Mutating a minibinder against a PaaI family thioesterase

The target is a PaaI family thioesterase from Sphingomonas lacunae.

Target sequence: MPPYARGLDVAIDGEMDGRAVLIMPWSKKVMGRPGFFHGGAITGLLELAGLVLLRDRLALEDPTARFKPINVTTSFMRGAVERDCRAVAQVERLGRNLANISAIAWQDSPDKPIASAQLAYRIRRGG

Starting binder: HFFDIVEFLLYFYRYFFLDYDDPATYHFYDNNGNRLTIRFEFRGNTLTVTVEFDDEEFEFVYRR

A model of the two together, with the target as the first chain:
């Protein structure tokens, strides 16, 4: 986990179809406006969900593979209130040099996300 | 707000840089029609961050 994940207290809390579900608890560390998570924390949660998923998928195929985001598009749909946030990611495409991952974050239900992201990663192999 | 996003991403890239020539581009949209674009480019010990908001563009340069 990257060091900023420790600052957010993000952990794995179950799975959804073999995809890790991440949870980020509320605390003053993640407050933006009073009563709401700041957008950076939500962005970090979404990116961590994608990173964990892609790392797990590549570890089975090629543990030497490295990857870096090249484009991340995040849509904020609802303010996230003083409760836990969850996120899960899904592989949309996993090629040799490029992966497209989507992620959603929610508080009440994954059917009512607070935010979503589309993540593109460049993959370098054989290093 | 969007300032929090910039500060968070700057912390991540500034201290945990990946050796990568291509820029990383982040797009953020809210439900009020606001858009924010952030590009990160790391060349040697220099991180250049370009922020585009409301048809304005700002550049921040950081060294380790």
């Amino acid at each position: 986990m990257p060091p900023y994940a420790r600052g957010l207290d993000v952990a794995i809390d179950g799975e959804m179809d073999g995809r890790a579900v991440l949870i980020m608890p509320w605390s003053k560390k993640v407050m933006g406006r009073p009563g709401f998570f700041h957008g950076g924390a939500i962005t970090g949660l979404l990116e961590l969900a994608g990173l964990v998923l892609l790392r797990d998928r590549l570890a089975l195929e090629d543990p030497t593979a490295r990857f870096k985001p090249i484009n991340v598009t995040t849509s904020f749909m609802r303010g996230a209130v003083e409760r836990d946030c969850r996120a899960v990611a899904q592989v949309e495409r996993l090629g040799r040099n490029l992966a497209n991952i989507s992620a959603i974050a929610w508080q009440d239900s994954p059917d009512k996300p607070i935010a979503s992201a589309q993540l593109a990663y460049r993959i370098r192999r054989g290093g | 707000h969007f300032f929090d996003i910039v500060e968070f991403l700057l912390y991540f890239y500034r201290y945990f840089f990946l050796d990568y020539d291509d820029p990383a581009t982040y797009h953020f949209y809210d439900n009020n029609g606001n858009r924010l674009t952030i590009r990160f480019e790391f060349r040697g010990n220099t991180l250049t961050v370009t922020v585009e908001f409301d048809d304005e563009e700002f550049e921040f340069v950081y060294r380790r």

Every structure here is predicted, and every verdict on binding is computed from those models rather than measured.

1. Q: The starting binder has no reliable pose, so its helix residue Y15 and loop residue N31 have no known partners. Should Y15→D and N31→E go into an affinity-maturation round? A: Yes, they are predicted to boost binding, and this mutant becomes the parent. E31 rests against target M77, while D15 finds no steady partner. Neither mutation can be credited alone.

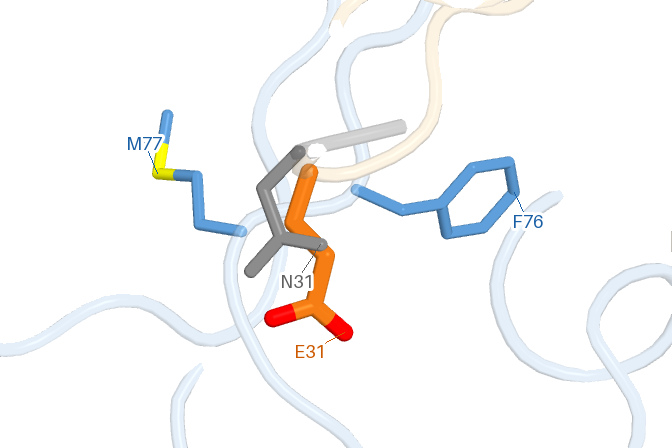
N31→E near target F76 and M77, with the old side chain gray, the new one orange and target residues blue. Dashes in these pictures mark polar contacts in a single prediction; some don't hold up in repeat predictions, and the text doesn't count them.

2. Q: Binder R14, in the helix, makes no steady contact, and loop residue D22 forms salt bridges with target R122 and R124. True or false: R14→L with D22→E changes binding very little. A: False; predicted binding improves, and this is the new parent. L14 stays off the target. E22 keeps the salt bridges and adds contacts with target K68 and I70, while binder Y20 gains target F67. The broader loop contact may help, though the mutations are not separated.

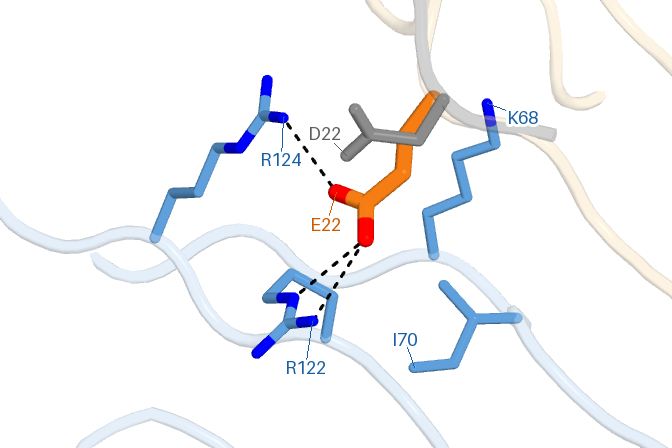
D22→E with target K68, I70, R122 and R124.

3. Q: Binder Y11 sits in the helix without a steady target contact. Would you expect Y11→G to loosen the hold? A: No, the modelled hold is about the same, and the parent stays. Glycine makes no lasting contact either, so the ring seems dispensable.

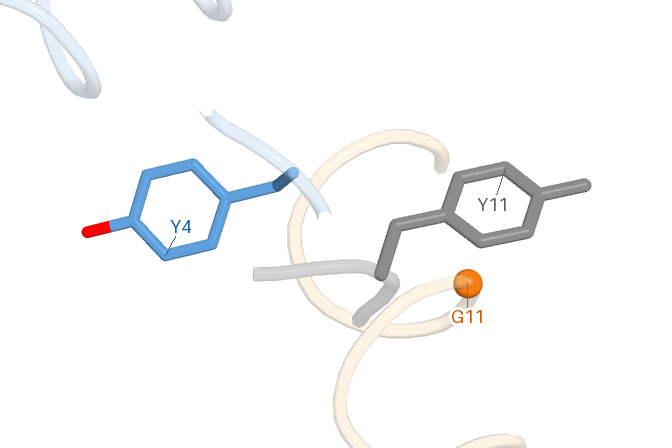
Y11→G near target Y4.

4. Q: In the binder's first strand, A24 touches target I70, T25 pairs its backbone with target I70 and V72, and Y29 pairs with target T74 and F76 while touching T73. Would A24→Y, T25→K and Y29→Q count as affinity-maturing? A: No, predicted affinity falls sharply, and the parent stands. No trustworthy pose remains. The trio may upset strand pairing, but the culprit is unclear.

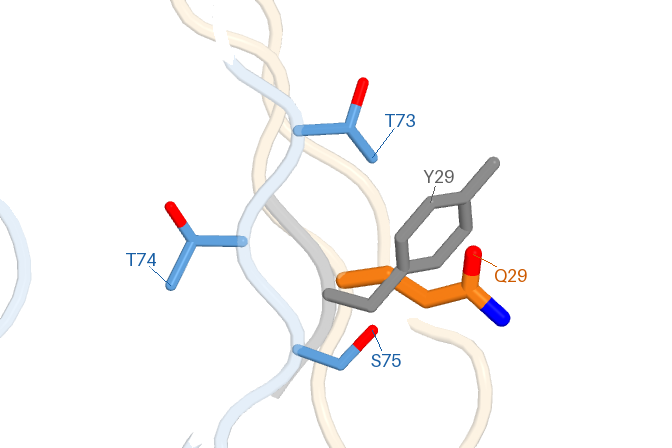
Y29→Q with target T73, T74 and S75.

5. Q: Binder I5, in the helix, lies against target G39 and F76. In the loop, E22 contacts target K68, I70, R122 and R124, and P23 grazes K68 and I70. True or false: I5→T, E22→D and P23→S strengthen binding. A: False; predicted binding weakens, so they are dropped. T5 loses target F76, D22 bridges to target K68 and R122 but not R124, and binder Y20 leaves target F67. Removing proline might also slacken the loop.

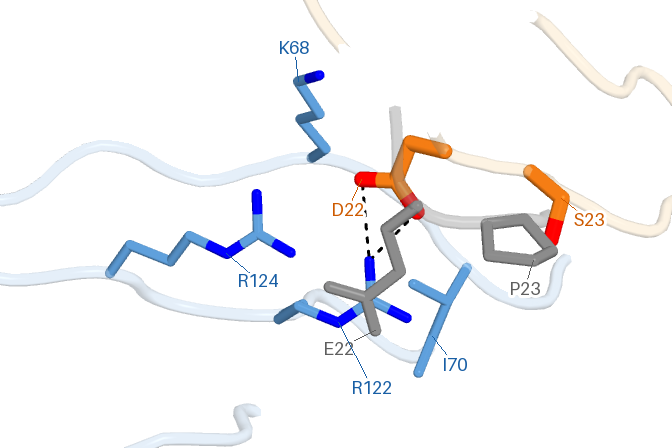
E22→D and P23→S with target K68, I70, R122 and R124.

6. Q: Binder T25 makes backbone hydrogen bonds with target I70 and V72. Should T25→H go into the maturation round? A: It is optional; predicted binding is about level, and the parent is kept. Histidine makes the same bonds, probably because strand pairing uses main-chain atoms.

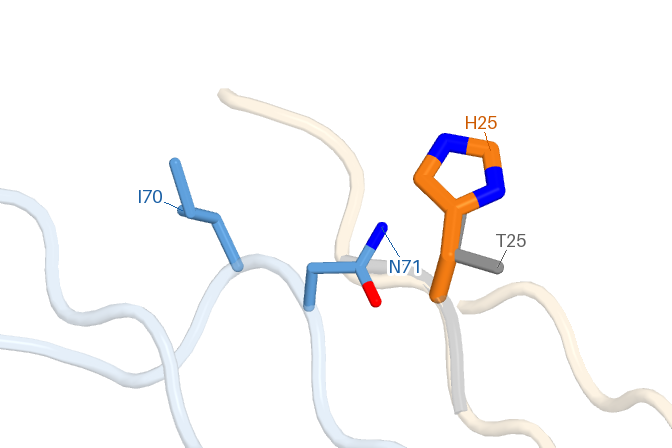
T25→H with target I70 and N71.

7. Q: The binder's helical F8 touches target Y4, H38 and G40. Among its loop residues, D21 brushes target K68, and E31 touches target M77 and hydrogen-bonds to the backbone of F76, R78 and G79. True or false: F8→Q, D21→Q and E31→W change binding very little. A: False; computed binding deteriorates, and the parent remains. Q8 loses target Y4, and Q21 has no steady partner. W31 spreads over target F76 through G79 but lacks the bonds to R78 and G79, so extra bulk may not replace polar contacts.

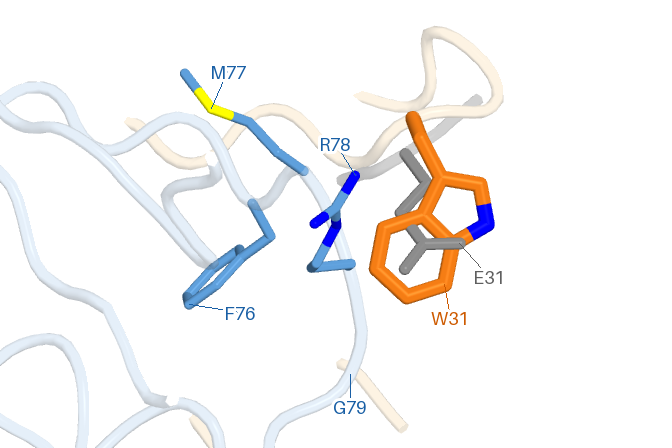
E31→W with target F76, M77, R78 and G79.

8. Q: In the binder's helix, F12 meets target Y4 and L48, while D15 has no steady partner. Loop residue Y20 lies on target F67 and K68 and bonds to F67's backbone. Would you expect F12→L, D15→E and Y20→R to loosen the hold? A: Yes, it loosens in the prediction, so they are discarded. L12 no longer reaches target L48, E15 stays unengaged, and R20 only skims target K68. Lost aromatic packing, or a positive charge beside a lysine, could explain it.

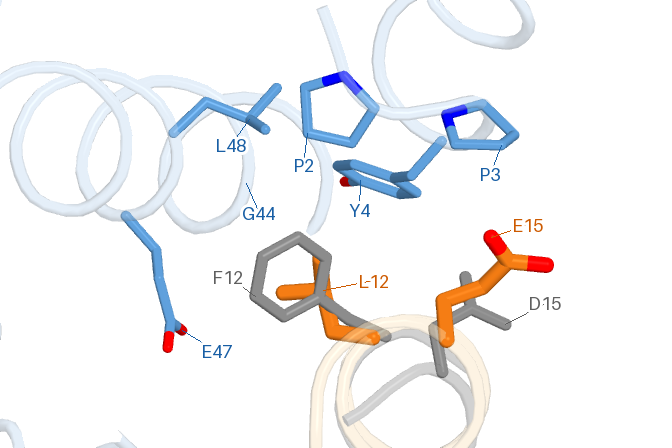
F12→L and D15→E with target P2, P3, Y4, G44, E47 and L48.

9. Q: Binder F8 touches target Y4, H38 and G40, loop residue D19 grazes target R66, and E22 bridges to target R122 and R124. Would F8→L, D19→G and E22→Y mature affinity? A: No, predicted affinity erodes badly, and the parent is retained. The model finds no dependable pose. Stripping acids from beside the target's arginines is a plausible cause, as is shrinking F8.

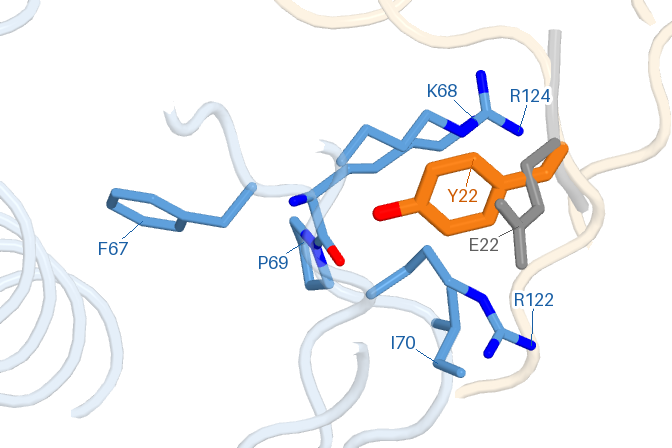
E22→Y overlaid on the parent's pose, with target K68, I70, R122 and R124.

10. Q: In the binder's helix, I5 touches target G39 and F76, and Y11 has no steady contact. In its strand, A24 touches target I70, and F28 touches target T43, T74 and F76. True or false: I5→T, Y11→G, A24→L and F28→I strengthen binding. A: True, predicted binding improves, giving a new parent. T5 only skims the target and G11 stays clear. L24 covers target P69 as well as I70. I28 keeps just target F76, while binder L9 and Y26 take up target T43. Better hydrophobic fit may be responsible, though only Y11→G has been tried alone, with little effect.

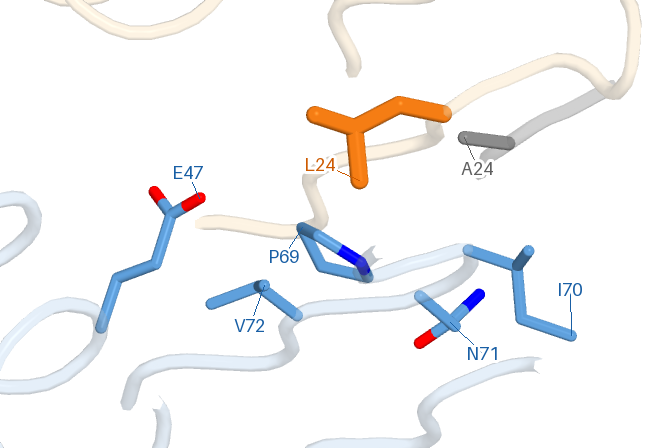
A24→L with target E47, P69, I70, N71 and V72.

11. Q: Binder F17, just past the helix, rests on target K68 and P69. Should F17→M go into the maturation round? A: Yes, it is predicted to boost binding and is carried forward. Methionine itself hardly meets target K68, but binder D15 gains a bond to target A5's backbone, F16 reaches target E47, and E22 regains target K68. A flexible side chain may let its neighbors settle.

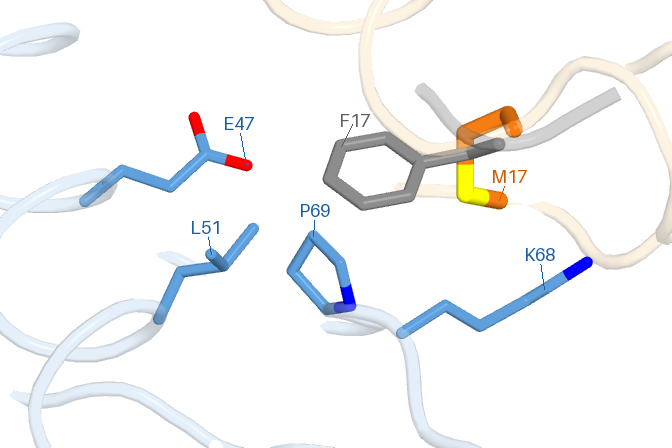
F17→M with target E47, L51, K68 and P69.

12. Q: Binder D15 now touches target P2, P3 and Y4 and hydrogen-bonds to the backbone of Y4 and A5. True or false: D15→W changes binding very little. A: False; modelled binding deteriorates, so aspartate stays. Tryptophan touches target P2, P3 and L51 but loses those bonds. A small acid probably suits the exposed backbone NH groups at the start of this target helix.

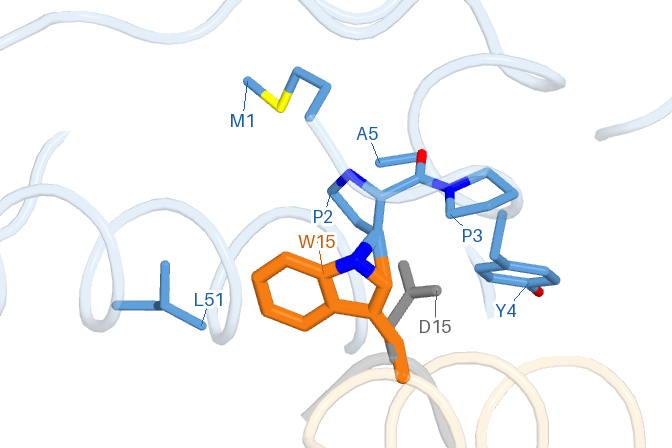
D15→W with target P2, P3, Y4, A5 and L51.

13. Q: Binder F53 and F58, in the third and fourth strands, make no steady target contact. Would you expect F53→Y and F58→Y to loosen the hold? A: No, the predicted hold is essentially unchanged, and so is the parent. Both tyrosines stay away from the interface, which likely explains it.

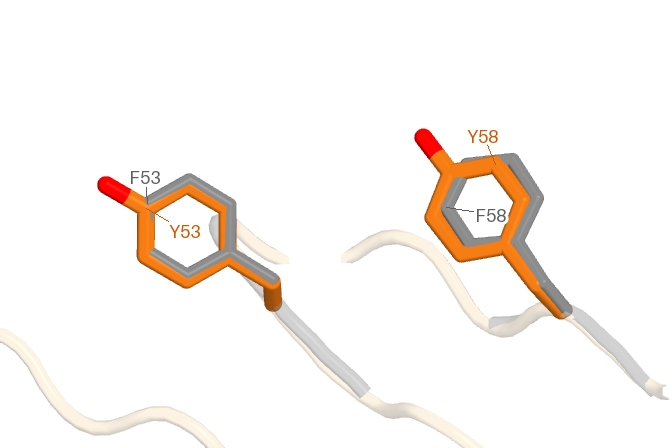
F53→Y and F58→Y, with no target residue close enough to draw.

14. Q: In the binder's helix, D4 touches target H38, and F16 lies on target E47, L48, L51 and P69. Loop residue L18 has no steady partner. Would D4→E, F16→M and L18→D mature affinity? A: Yes, in the prediction they do, and this mutant becomes the parent. E4 hydrogen-bonds to target H38, M16 keeps target L51 and P69, and D18 forms salt bridges with target R66 and K68. The new polar contacts plausibly outweigh the lost packing, though no mutation is isolated.

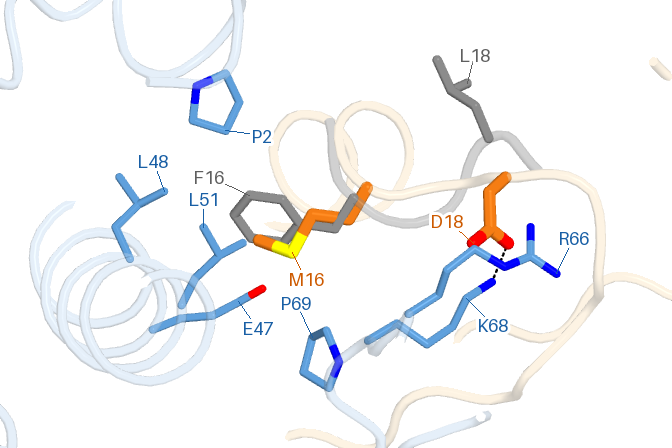
F16→M and L18→D with target E47, L48, L51, R66, K68 and P69.

15. Q: Binder E4 bonds to target H38, G11 grazes target Y4, D18 bridges to target R66 and K68, and L24 touches target P69, I70 and N71. True or false: E4→N, G11→E, D18→S and L24→I strengthen binding. A: False; computed binding gets weaker, and they are set aside. E11 settles against target Y4, but I24 loses target N71, N4 loses the hydrogen bond, and S18 loses the salt bridges. Those polar losses are likely suspects.

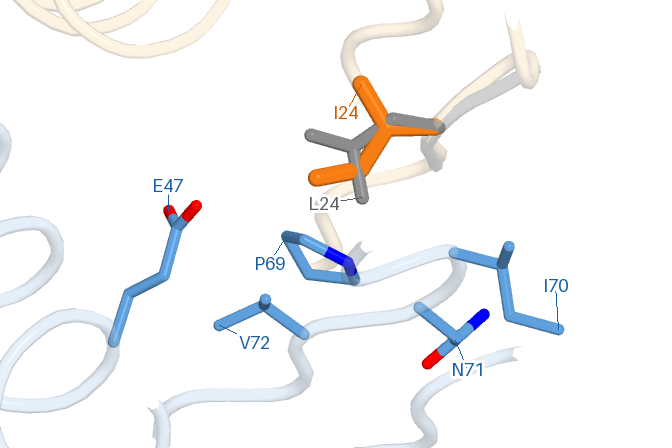
L24→I with target E47, P69, I70, N71 and V72.

16. Q: Binder E22 touches target I70 and bridges to R122 and R124. Should E22→D, on its own, go into the maturation round? A: It is optional; predicted binding barely moves, and the parent keeps E22. Aspartate trades target I70 for K68 and preserves the salt bridges. Charge seems to matter more than length, so the swaps here may not explain mutants 2 and 5.

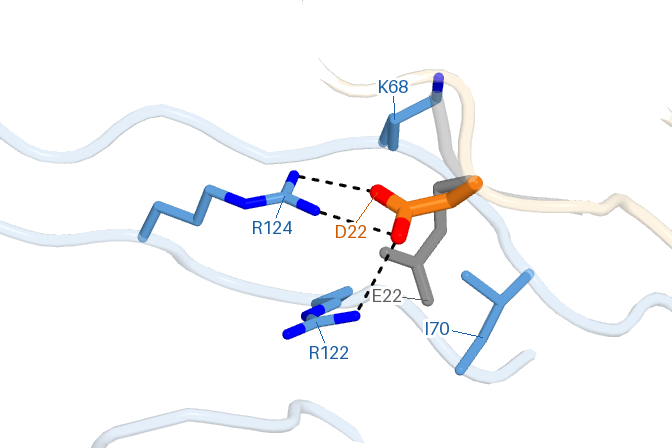
E22→D with target K68, I70, R122 and R124.

17. Q: Binder N32, in a loop, has no steady target contact. True or false: N32→E changes binding very little. A: True, according to the model, and the parent stays. Glutamate finds no partner either, so the added charge presumably has little to act on.

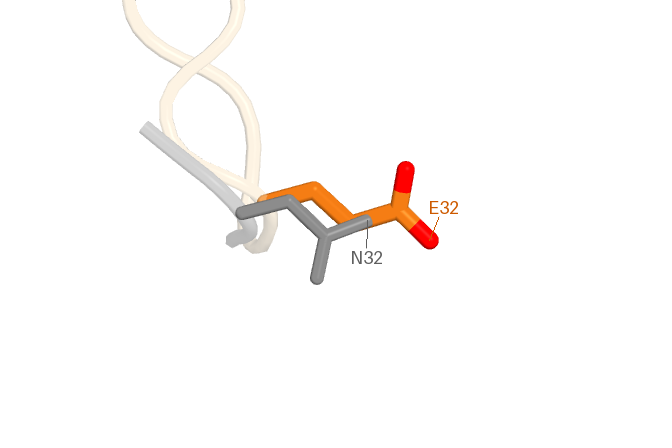
N32→E, with no target residue near enough to show.

18. Q: Binder E4 bonds to target H38, while strand residue Y26 lies on target T43 and V72 and hydrogen-bonds to E47. Would you expect E4→R and Y26→R to loosen the hold? A: Yes, the predicted hold loosens greatly, and both are dropped. R4 bonds to target M31's backbone instead of H38. R26 gains a salt bridge with target E47 but loses T43 and V72. That bridge may be poor payment for the ring's packing, though R4 could share the blame.

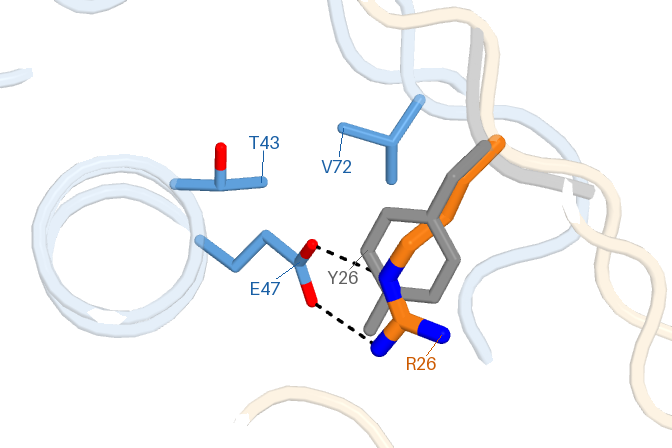
Y26→R with target T43, E47 and V72.

19. Q: Binder F8 nestles against target K29, V30, H38, G40 and A41, and F12 against target Y4, L8, G44 and L48. Binder E22 bridges to target R122 and R124, and Y29 pairs with target T74 and F76. Would F8→E, F12→L, E22→W and Y29→W mature affinity? A: No, predicted affinity drops steeply, and the parent stands. No convincing pose survives. Placing a charge in a snug packing site and removing the acid at 22 could each contribute.

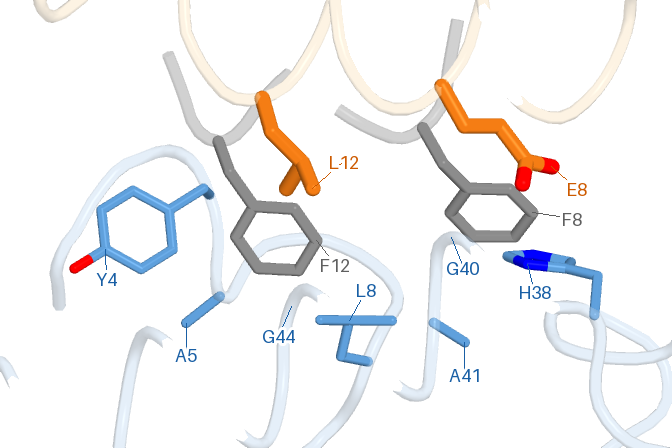
F8→E and F12→L with target Y4, A5, L8, H38, G40, A41 and G44.

Mutant 14 is the best design overall, combining the mutations of mutants 1, 2, 10, 11 and 14. It has a confidently modelled interface and is predicted to bind far better than the start.

Final binder: HFFETVEFLLGFYLDMMDDYDEPLTYHIYDENGNRLTIRFEFRGNTLTVTVEFDDEEFEFVYRR

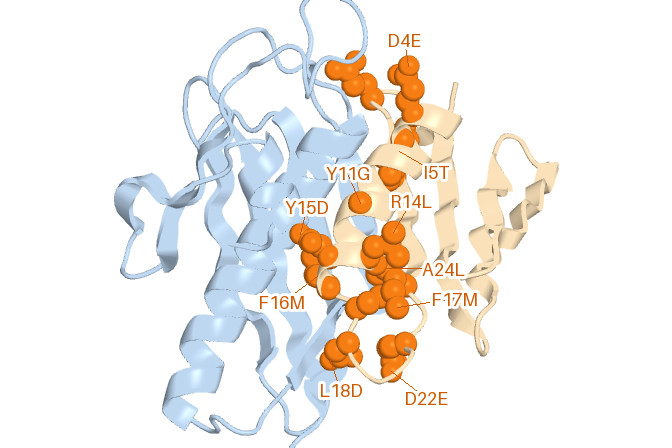
The final complex, with the target pale blue, the binder pale orange and side chains that differ from the start as orange spheres.

So what does this target want? The predictions favor a binder strand that pairs through positions 25, 27 and 29 with the backbone of target I70 to F76. Binder L24 and I28 add hydrophobic packing, and Y26 covers target T43 and V72 while bonding to E47.

In the binder's helix, they favor phenylalanines at 8 and 12, lying over target G40 and G44, with M16 against target L51 and P69. Flexible methionine beats phenylalanine at binder position 17.

Acids complete the modelled interface. Binder D18 and D19 face target R66, with D18 also reaching K68, and either acid at 22 meets target R122 and R124. Binder E4 bonds to target H38, D15 to the backbone of target Y4, and E31 to that of target R78 and G79.

The predictions argue against tryptophan at binder position 15. Less certainly, since these changes came in groups, they disfavor removing those acids, replacing the rings at 8, 12, 20, 26 and 29, or introducing arginine at 4, 20 or 26.